# Fitting an antibody to a DUF3795 domain-containing protein

A lone glycine links two helices of our target, a DUF3795 domain-containing protein from the PVC group of bacteria. Charged side chains lie just before it, and a leucine and several alanines just after. The binder is an antibody Fv that sits across this turn. All structures and binding outcomes here come from computation rather than measurement.

Target sequence: MEIAFCGIFCAACELHLKGNKDGKKCKGCTHPSMESKCAVFLCAKEKKVVNCGLCDSFESCEKLIKHHEKPLYRQVARRTCARVKKDGLAAAAAELKTRWTCAACGKLFPWNTTGTCPHCGKQVAVLSEKDG

Starting binder: VH: EVQLQESGPSLVKPSQTLSLTCSVTGDSITSIARSWIRKFPGNKLEYMGYIQIRGGTYYHPSLKSRISITRDTSKNQYYLQLNSVTTEDTATYYCASANGEVWGAGTTVTVSS VL: DIVLTQSPATLSVTPGDSVSLSCRASQSIYTLLHWYQQKSHESPRLLIKYASKSLSGIPSRFSGSGSGTDFTLSINSVETEDFGMYFCQQDYQTPVTFGGGTKLEIK

In silico complex, binder last:
């Protein structure tokens, strides 16, 4: 899935797009390899929700609130979960895909960019408090 | 409380542009993504696209070359334009919240010479 | 594109019967399936979201189940007001798609 259980947009994650130092690409935060690494992943799997925004406890879940507290990309992820709850998963994913697609070249760029598209060099908007 | 109402022509000629308005009361049009959905004769539903809370749009790929969804937040209205219509665009057109919980009453548009 | 196949196309029943309507997805959509009712001359009405979650005000005789690719809407003891069209819709990915519908009609 393009959006993680916790709301991170994995399709535009640098580890997913470019891989780690060995060139191995992350399979996304919903992939079974995350089972031992993330308490939010384990909770979402146990409760059988596809995204924490769709969990009945979304607003009050202390585990999730703490997970989203810092840094900025996790704060944005919380707002993404709220958008999934309000608009649905398909609409939320489409908005994020548009946000992280370079208007000049049409390719996805990492949401942790410093202001330029790594594919064409055009300026793109950095992650900010207004995202999600 | 929240109400959506479609308005526009009931008859459009082939090759013309179909223009519809969705008027929203009881809620801001920027509180949730707003969609256009149509139902063809024979009960086939098509999700045409939506305008998202920040004004970005998504369009069904088969319509992308001729569809436009826009809004006017000061009037609390959003709009559908569908260019170059054919008789195959004859349908009942609905505006709805993206989560499917609130729908307009629908407006039937016939495309005929 | 995700194709949703509803069966049967028409289901003829007597009030009081219990029925099940099928929706099958061409790929896994997890639980991201919604059910709508549409009666003649009305707009669609959302009955069930996320496969099994009933909306407020929906009669308890409606229930949904399933995950992955196979989904069922069940109506326990059909009432005369239940006749009409039923559609499933997936919310997993764009383009958002609907099933072809099942017509529930009086026998």
């Amino acid at each position: 899935m393009e959006i993680a259980f916790c709301g991170i947009f994995c399709a535009a994650c640098e580890l997913h797009l470019k891989g780690n130092k060995d060139g191995k690409k992350c399979k996304g935060c919903t992939h079974p390899s995350m089972e031992s690494k993330c308490a939010v992943f384990l909770c979402a799997k146990e409760k059988k929700v596809v995204n924490c925004g769709l969990c009945d406890s979304f607003e009050s879940c202390e585990k999730l609130i703490k997970h989203h507290e810092k840094p900025l990309y996790r704060q944005v992820a919380r707002r993404t979960c709220a958008r999934v709850k309000k608009d649905g998963l398909a609409a939320a994913a489409a908005e994020l895909k548009t946000r992280w697609t370079c208007a000049a070249c049409g390719k996805l760029f990492p949401w942790n960019t410093t202001g330029t598209c790594p594919h064409c060099g055009k300026q793109v908007a950095v992650l900010s408090e207004k995202d999600g | 409380e929240v109400q959506l109402q479609e308005s526009g022509p009931s008859l459009v000629k082939p090759s013309q542009t179909l223009s519809l308005t969705c008027s929203v009361t009881g809620d801001s049009i920027t509180s949730i993504a707003r969609s256009w959905i149509r139902k063809f004769p024979g009960n086939k539903l098509e999700y045409m696209g939506y305008i998202q809370i920040r004004g970005g749009t998504y369009y069904h790929p088969s319509l992308k070359s001729r569809i436009s969804i826009t809004r006017d937040t000061s009037k609390n209205q959003y709009y559908l334009q569908l260019n170059s219509v054919t008789t195959e665009d004859t349908a009942t057109y609905y505006c709805a919240s993206a989560n499917g919980e609130v729908w307009g009453a629908g407006t039937t548009v016939t495309v005929s010479s | 594109d995700i194709v949703l196949t509803q069966s049967p196309a028409t289901l003829s029943v007597t009030p009081g019967d219990s029925v099940s309507l099928s929706c099958r997805a061409s790929q896994s959509i997890y639980t991201l399936l919604h059910w709508y009712q549409q009666k003649s001359h009305e707009s669609p009405r959302l009955l069930i979201k996320y496969a099994s979650k009933s909306l407020s005000g929906i009669p308890s005789r409606f229930s949904g189940s399933g995950s992955g690719t196979d989904f069922t809407l069940s109506i326990n003891s059909v009432e005369t007001e239940d006749f009409g069209m039923y559609f499933c819709q997936q919310d997993y990915q764009t383009p958002v798609t609907f099933g072809g519908g099942t017509k529930l009609e009086i026998k």

Binder residues carry H: for the heavy chain or L: for the light chain, numbered sequentially along each, while target residues have no prefix. Initially, the heavy chain meets R83, K86, D87, A91, A94, E95 and the target's tail. The light chain covers M1, V50, L54, D56 and the stretch from the glycine, G88, to A90.

Each variant is compared with the reference, the best design so far. Swaps arrive in groups, so they share each outcome.

## Variant 1

Q: What happens when H:I32V and H:I53T shorten two heavy-chain isoleucines?

A: The modelled interface deteriorates. H:V32 still rests against K86, and H:N99 gains a hydrogen bond to that lysine's backbone. However, H:T53 only grazes R83 and E95, whereas isoleucine lay against R83. That looser fit may explain the result.

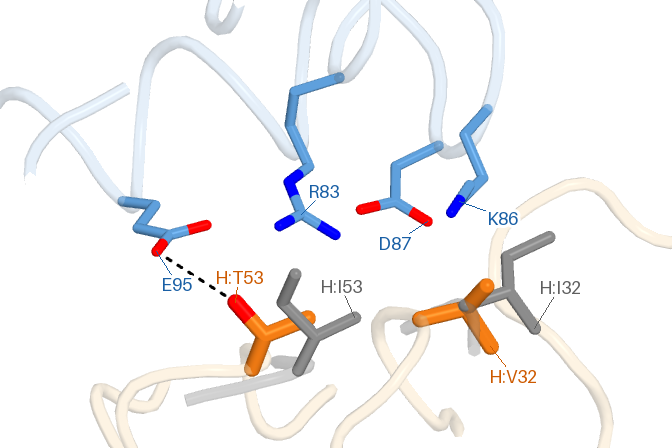
H:I32V and H:I53T near R83, K86, D87 and E95, with old side chains in gray, new ones in orange and target residues in blue. Only one of the repeated predictions is pictured each time, with dashes for its possible hydrogen bonds; the description keeps to bonds found in a majority of the models.

## Variant 2

Q: How do H:Y50S and H:Q52Y in CDR-H2 fare alongside L:Q93F?

A: They are predicted to diminish binding. H:Y50 covered A91 and A94, but serine makes no lasting contact. H:Y52 lies against A91 and E95 without glutamine's hydrogen bond to the A91 backbone, and position L:93 still only brushes A90. L:D91 also loses hydrogen bonds at the turn. Uncovering the alanines is one plausible cost.

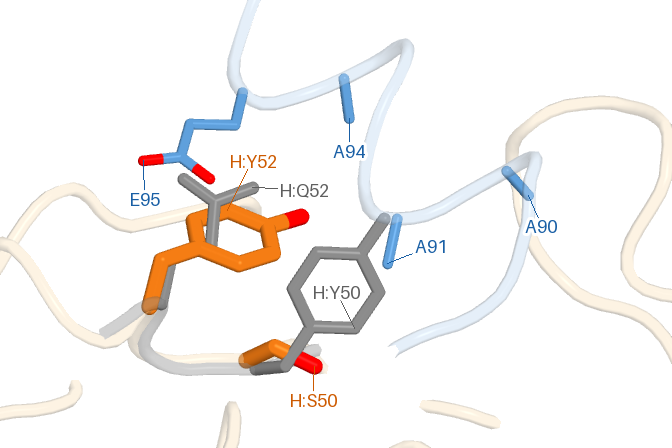
H:Q52Y and H:Y50S beside A90, A91, A94 and E95.

## Variant 3

Q: What comes of enlarging two side chains with H:A33R and L:Y92W?

A: A large predicted loss. H:A33 sat against D87 and bonded to it through its own backbone. Arginine bonds to the D87 backbone and reaches A91, but forms no salt bridge. L:W92 adds L89 to the existing M1 contact. Meanwhile, H:Y58 leaves A94 and L:D91 loses its hold on G88 and L89, suggesting that the bulk shifts the binder.

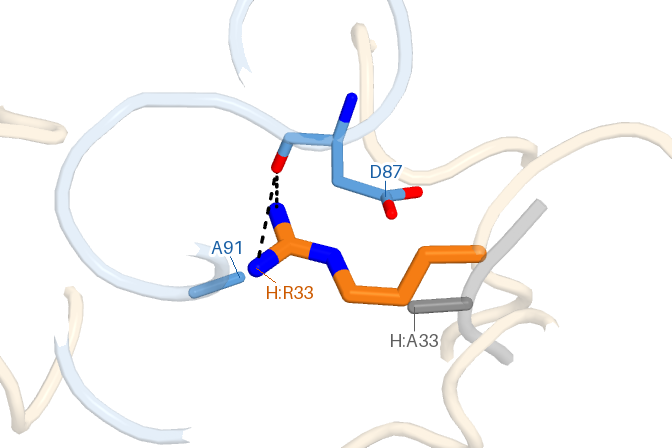
H:A33R with D87 and A91.

## Variant 4

Q: What if asparagine enters both chains, through H:A33N and L:L32N?

A: The pair is computed to be highly unfavorable, with no reliable binding pose. H:A33 fitted against D87, and L:L32 against V50 and L89. A polar amide is probably a poor partner for that hydrophobic patch, though the new contacts cannot be trusted.

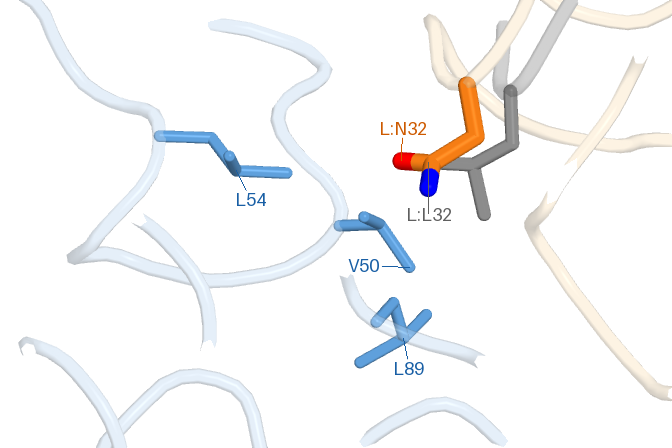
L:L32N with V50, L54 and L89.

## Variant 5

Q: How does the binder respond to H:I32T with H:Y58G?

A: These swaps are predicted to be harmful. H:T32 keeps the K86 contact and adds a hydrogen bond to D87. Glycine, however, gives up the tyrosine's contact with A94, and L:D91 loses hydrogen bonds to the L89 and A90 backbone. These losses may outweigh the new bond.

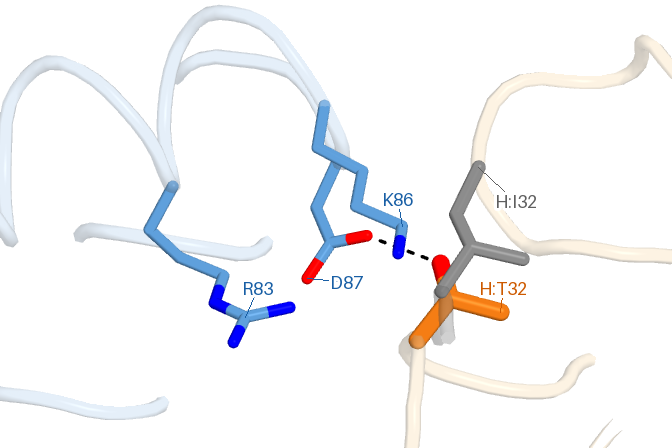
H:I32T near R83, K86 and D87.

## Variant 6

Q: What follows when H:A33R is paired with L:D91Y?

A: The modelled interface deteriorates sharply, and the binder's placement becomes uncertain. Both original residues sat at the turn, H:A33 against D87 and L:D91 against G88, with bonds to the L89 and A90 backbone. There may be too little room here for larger side chains.

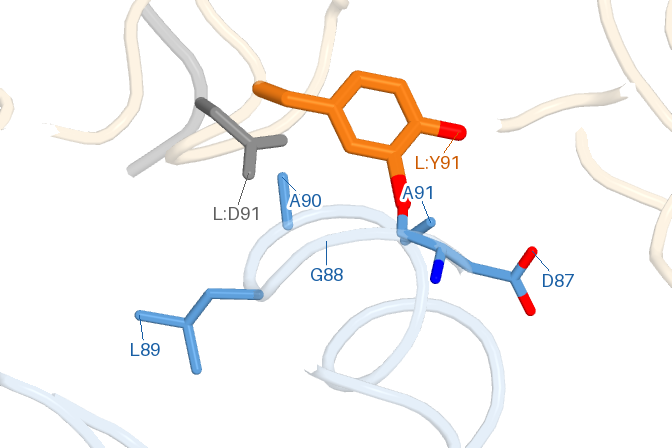
L:D91Y beside D87, G88, L89, A90 and A91.

## Variant 7

Q: What is the effect of H:N99Y, L:Y50F and L:D91N together?

A: They are predicted to diminish binding greatly, leaving no trustworthy pose. Previously, H:N99 skimmed K86 and D87, L:Y50 leaned on L54, and L:D91 bonded to the turn. Asparagine keeps aspartate's shape but drops its charge, which could weaken bonds to backbone NH groups. Crowding by H:Y99 is also possible.

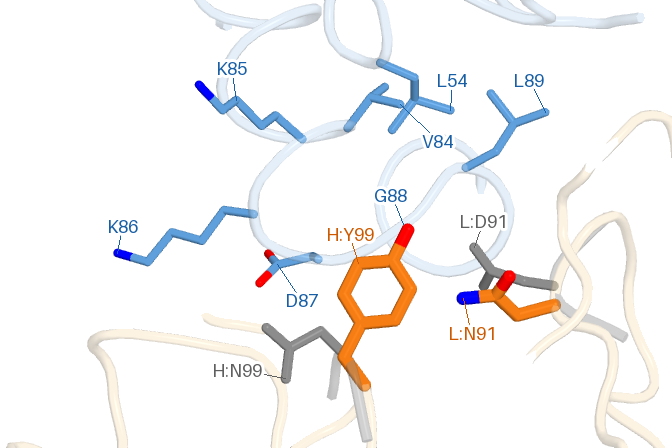
H:N99Y and L:D91N with L54 and the stretch from V84 to L89.

## Variant 8

Q: What do two positive charges, L:L32R and L:Y92K, do to the light chain's fit?

A: The result is a steep predicted loss, and no dependable pose emerges. The original residues met V50, L89 and M1, all with nonpolar side chains. Burying arginine against V50 and L89 would probably be costly, although the lysine's share is unknown.

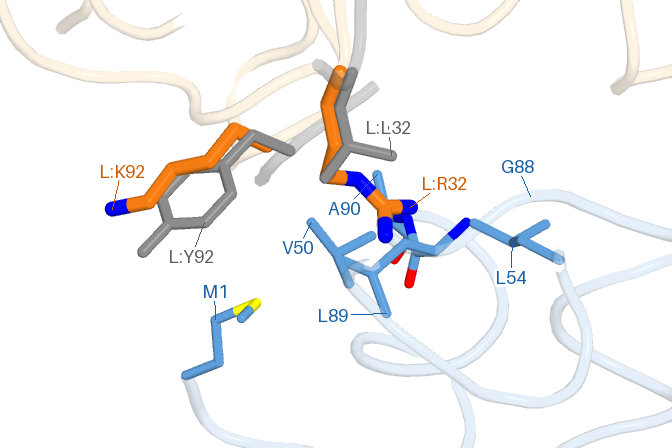
L:L32R and L:Y92K, overlaid on the reference pose, with M1, V50, L54, G88, L89 and A90.

## Variant 9

Q: Where do H:Y50N and L:T94S, both facing the target's alanines, lead?

A: They are predicted to be very harmful, and the binding geometry is left in doubt. H:Y50 covered A91 and A94, while L:T94 touched A90. Removing a ring and a methyl group probably takes away nonpolar surface that these short target side chains need.

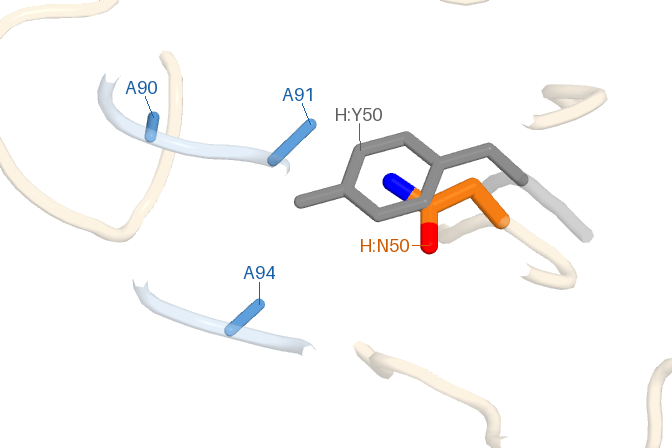
H:Y50N facing A90, A91 and A94.

## Variant 10

Q: What results from trimming two hydrophobic residues with H:I32A and L:L32V?

A: The modelled interface improves. H:A32 still touches K86, and L:V32 still meets V50 and L89. H:S31 gains a backbone hydrogen bond to R83, and H:N99 bonds to the K86 backbone and settles against D87. Some contacts fade, including H:Y58 with A94 and a bond from L:D91 to A90. Smaller side chains may let the loops seat better, though shortening H:I32 also featured in variants 1 and 5. Both swaps enter the reference.

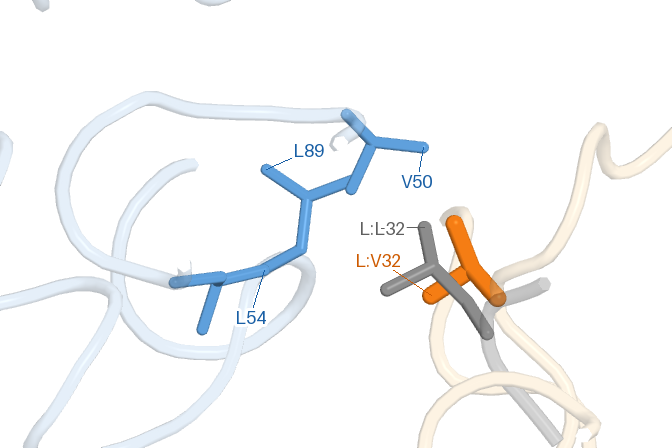
L:L32V with V50, L54 and L89.

## Variant 11

Q: How does this reference take L:Y50N and L:D91L?

A: The combination is computed to be strongly unfavorable. L:N50 keeps the tyrosine's contact with L54 but loses V50. L:L91 retains the backbone-to-backbone bond with A90, yet its nonpolar side chain cannot replace aspartate's bond to the L89 backbone. Leaving that polar group unpaired may be expensive.

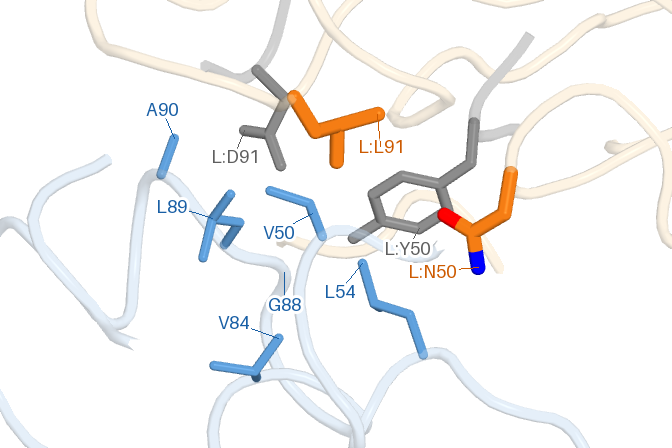
L:D91L and L:Y50N with V50, L54, V84, G88, L89 and A90.

## Variant 12

Q: What happens with H:R54Y and L:Y50D, which remove a positive charge and add a negative one?

A: Binding is predicted to diminish. H:R54 formed a salt bridge with E95 and bonded to the backbone of K130 and G132. Tyrosine touches E95 and keeps the G132 bond, but loses the bridge and the K130 bond. L:D50 leaves V50 and only skims L54. Either change could be responsible.

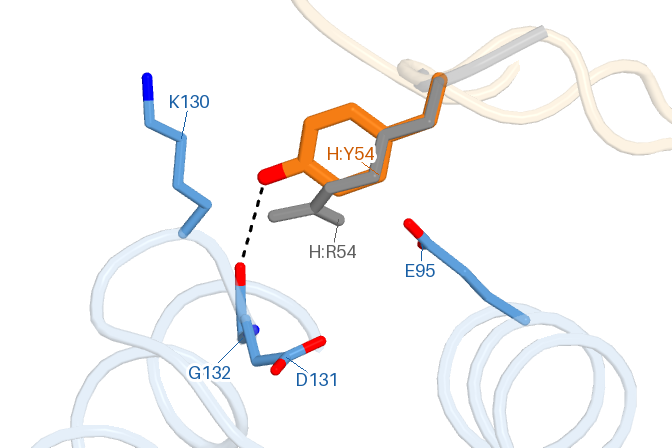
H:R54Y near E95, K130, D131 and G132.

## Variant 13

Q: What do H:N99S and L:Y92R bring to the third loop of each chain?

A: A predicted gain, and both swaps are carried forward. H:S99 gives up asparagine's bond to the K86 backbone and only brushes K86 and D87. L:R92 lies against M1, as tyrosine did. These contacts do not explain the gain, but they show that a positive charge can be accommodated at L:92.

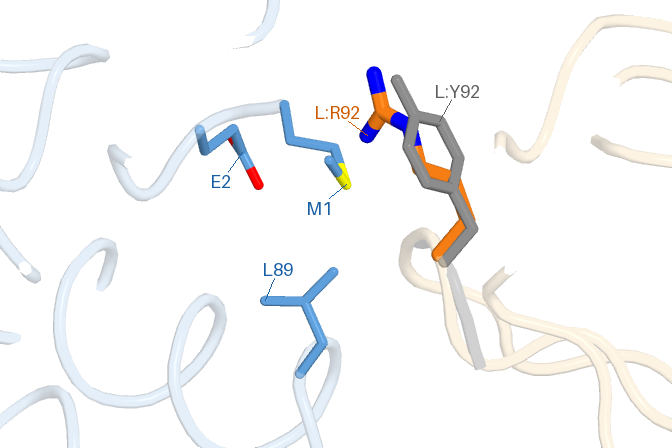
L:Y92R beside M1, E2 and L89.

## Variant 14

Q: How do H:Q52Y, H:I53E and L:T94V act together?

A: They are predicted to boost binding, and all three join the reference. H:Q52 only rested against E95, whereas tyrosine covers A91 and E95 and hydrogen-bonds to their backbone. H:E53 trades isoleucine's contacts with R83 and E95 for salt bridges to R83 and K86. L:V94 fits against A90 and A94, which threonine only grazed.

Better matching of charge and shape plausibly offsets H:R54 now lying near the like-charged R83. H:Q52Y also appeared in variant 2, but there the ring of H:Y50 was missing.

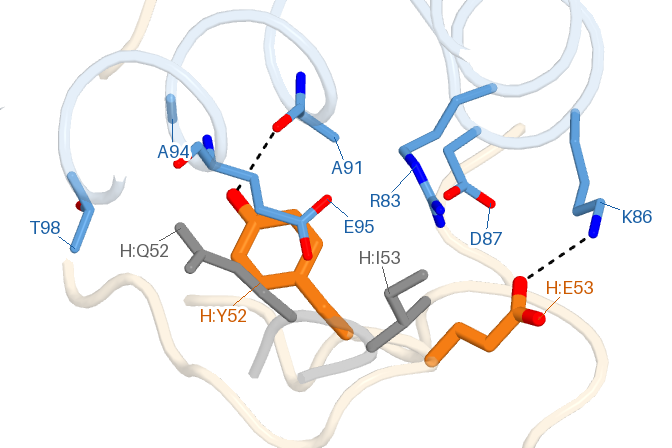
H:Q52Y and H:I53E with R83, K86, D87, A91, A94, E95 and T98.

## Variant 15

Q: What is the outcome of H:S31T with H:Y52R?

A: The modelled interface deteriorates markedly. H:T31 keeps serine's backbone bond to K86. H:R52 gains a salt bridge with E95 and a hydrogen bond to T98, but loses the ring's contact with A91 and its bonds to the helix backbone. H:R54 releases G132, H:Y58 leaves A94, and H:E53 ends up near the like-charged D87. The new bridge apparently cannot repay this disruption.

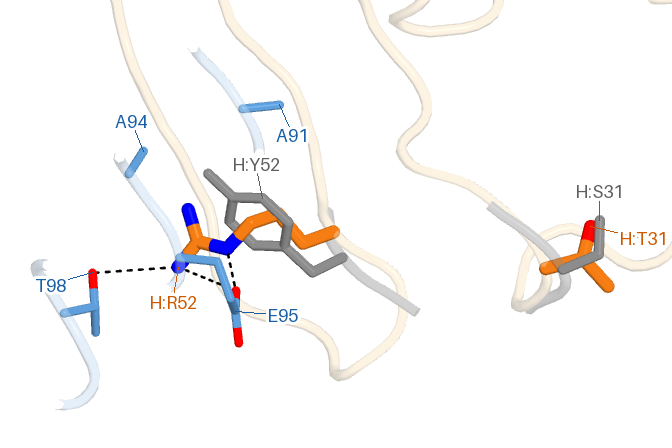
H:Y52R and H:S31T with A91, A94, E95 and T98.

## What the predictions favor

Variant 14 is the best design overall, with a confidently modelled interface and a large predicted gain over the start. It carries H:I32A, H:Q52Y, H:I53E, H:N99S, L:L32V, L:Y92R and L:T94V.

Final binder: VH: EVQLQESGPSLVKPSQTLSLTCSVTGDSITSAARSWIRKFPGNKLEYMGYIYERGGTYYHPSLKSRISITRDTSKNQYYLQLNSVTTEDTATYYCASASGEVWGAGTTVTVSS VL: DIVLTQSPATLSVTPGDSVSLSCRASQSIYTVLHWYQQKSHESPRLLIKYASKSLSGIPSRFSGSGSGTDFTLSINSVETEDFGMYFCQQDRQVPVTFGGGTKLEIK

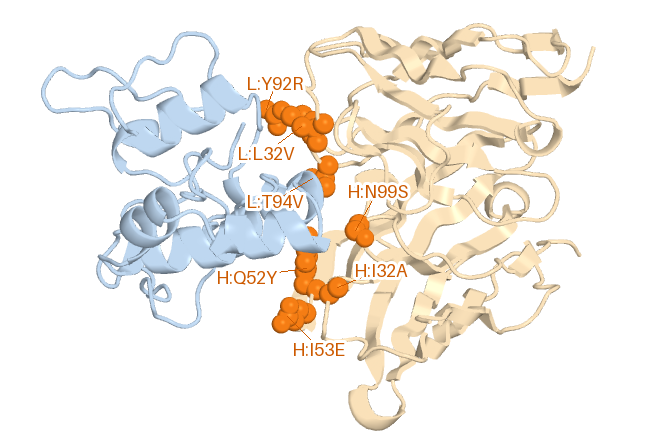
The final complex, with the target in pale blue, the binder in pale orange and side chains that differ from the start as orange spheres.

Although no swap is tested alone, the predictions favor a close fit around the turn. That means alanines at H:32 and H:33 against K86 and D87, and aspartate at L:91 for the backbone of L89 and A90.

The nonpolar surfaces suit tyrosines at H:50, H:52 and H:58 and valine at L:94 over the helix alanines, with L:V32 against V50 and L89 and L:Y50 against L54. Around them, the favored charges pair H:E53 with R83 and K86, H:R54 with E95, and L:K53 with D56.

The predictions argue against enlarging H:A33, replacing L:D91, putting polar side chains at L:32, or trading the helix-facing tyrosines for smaller or charged residues.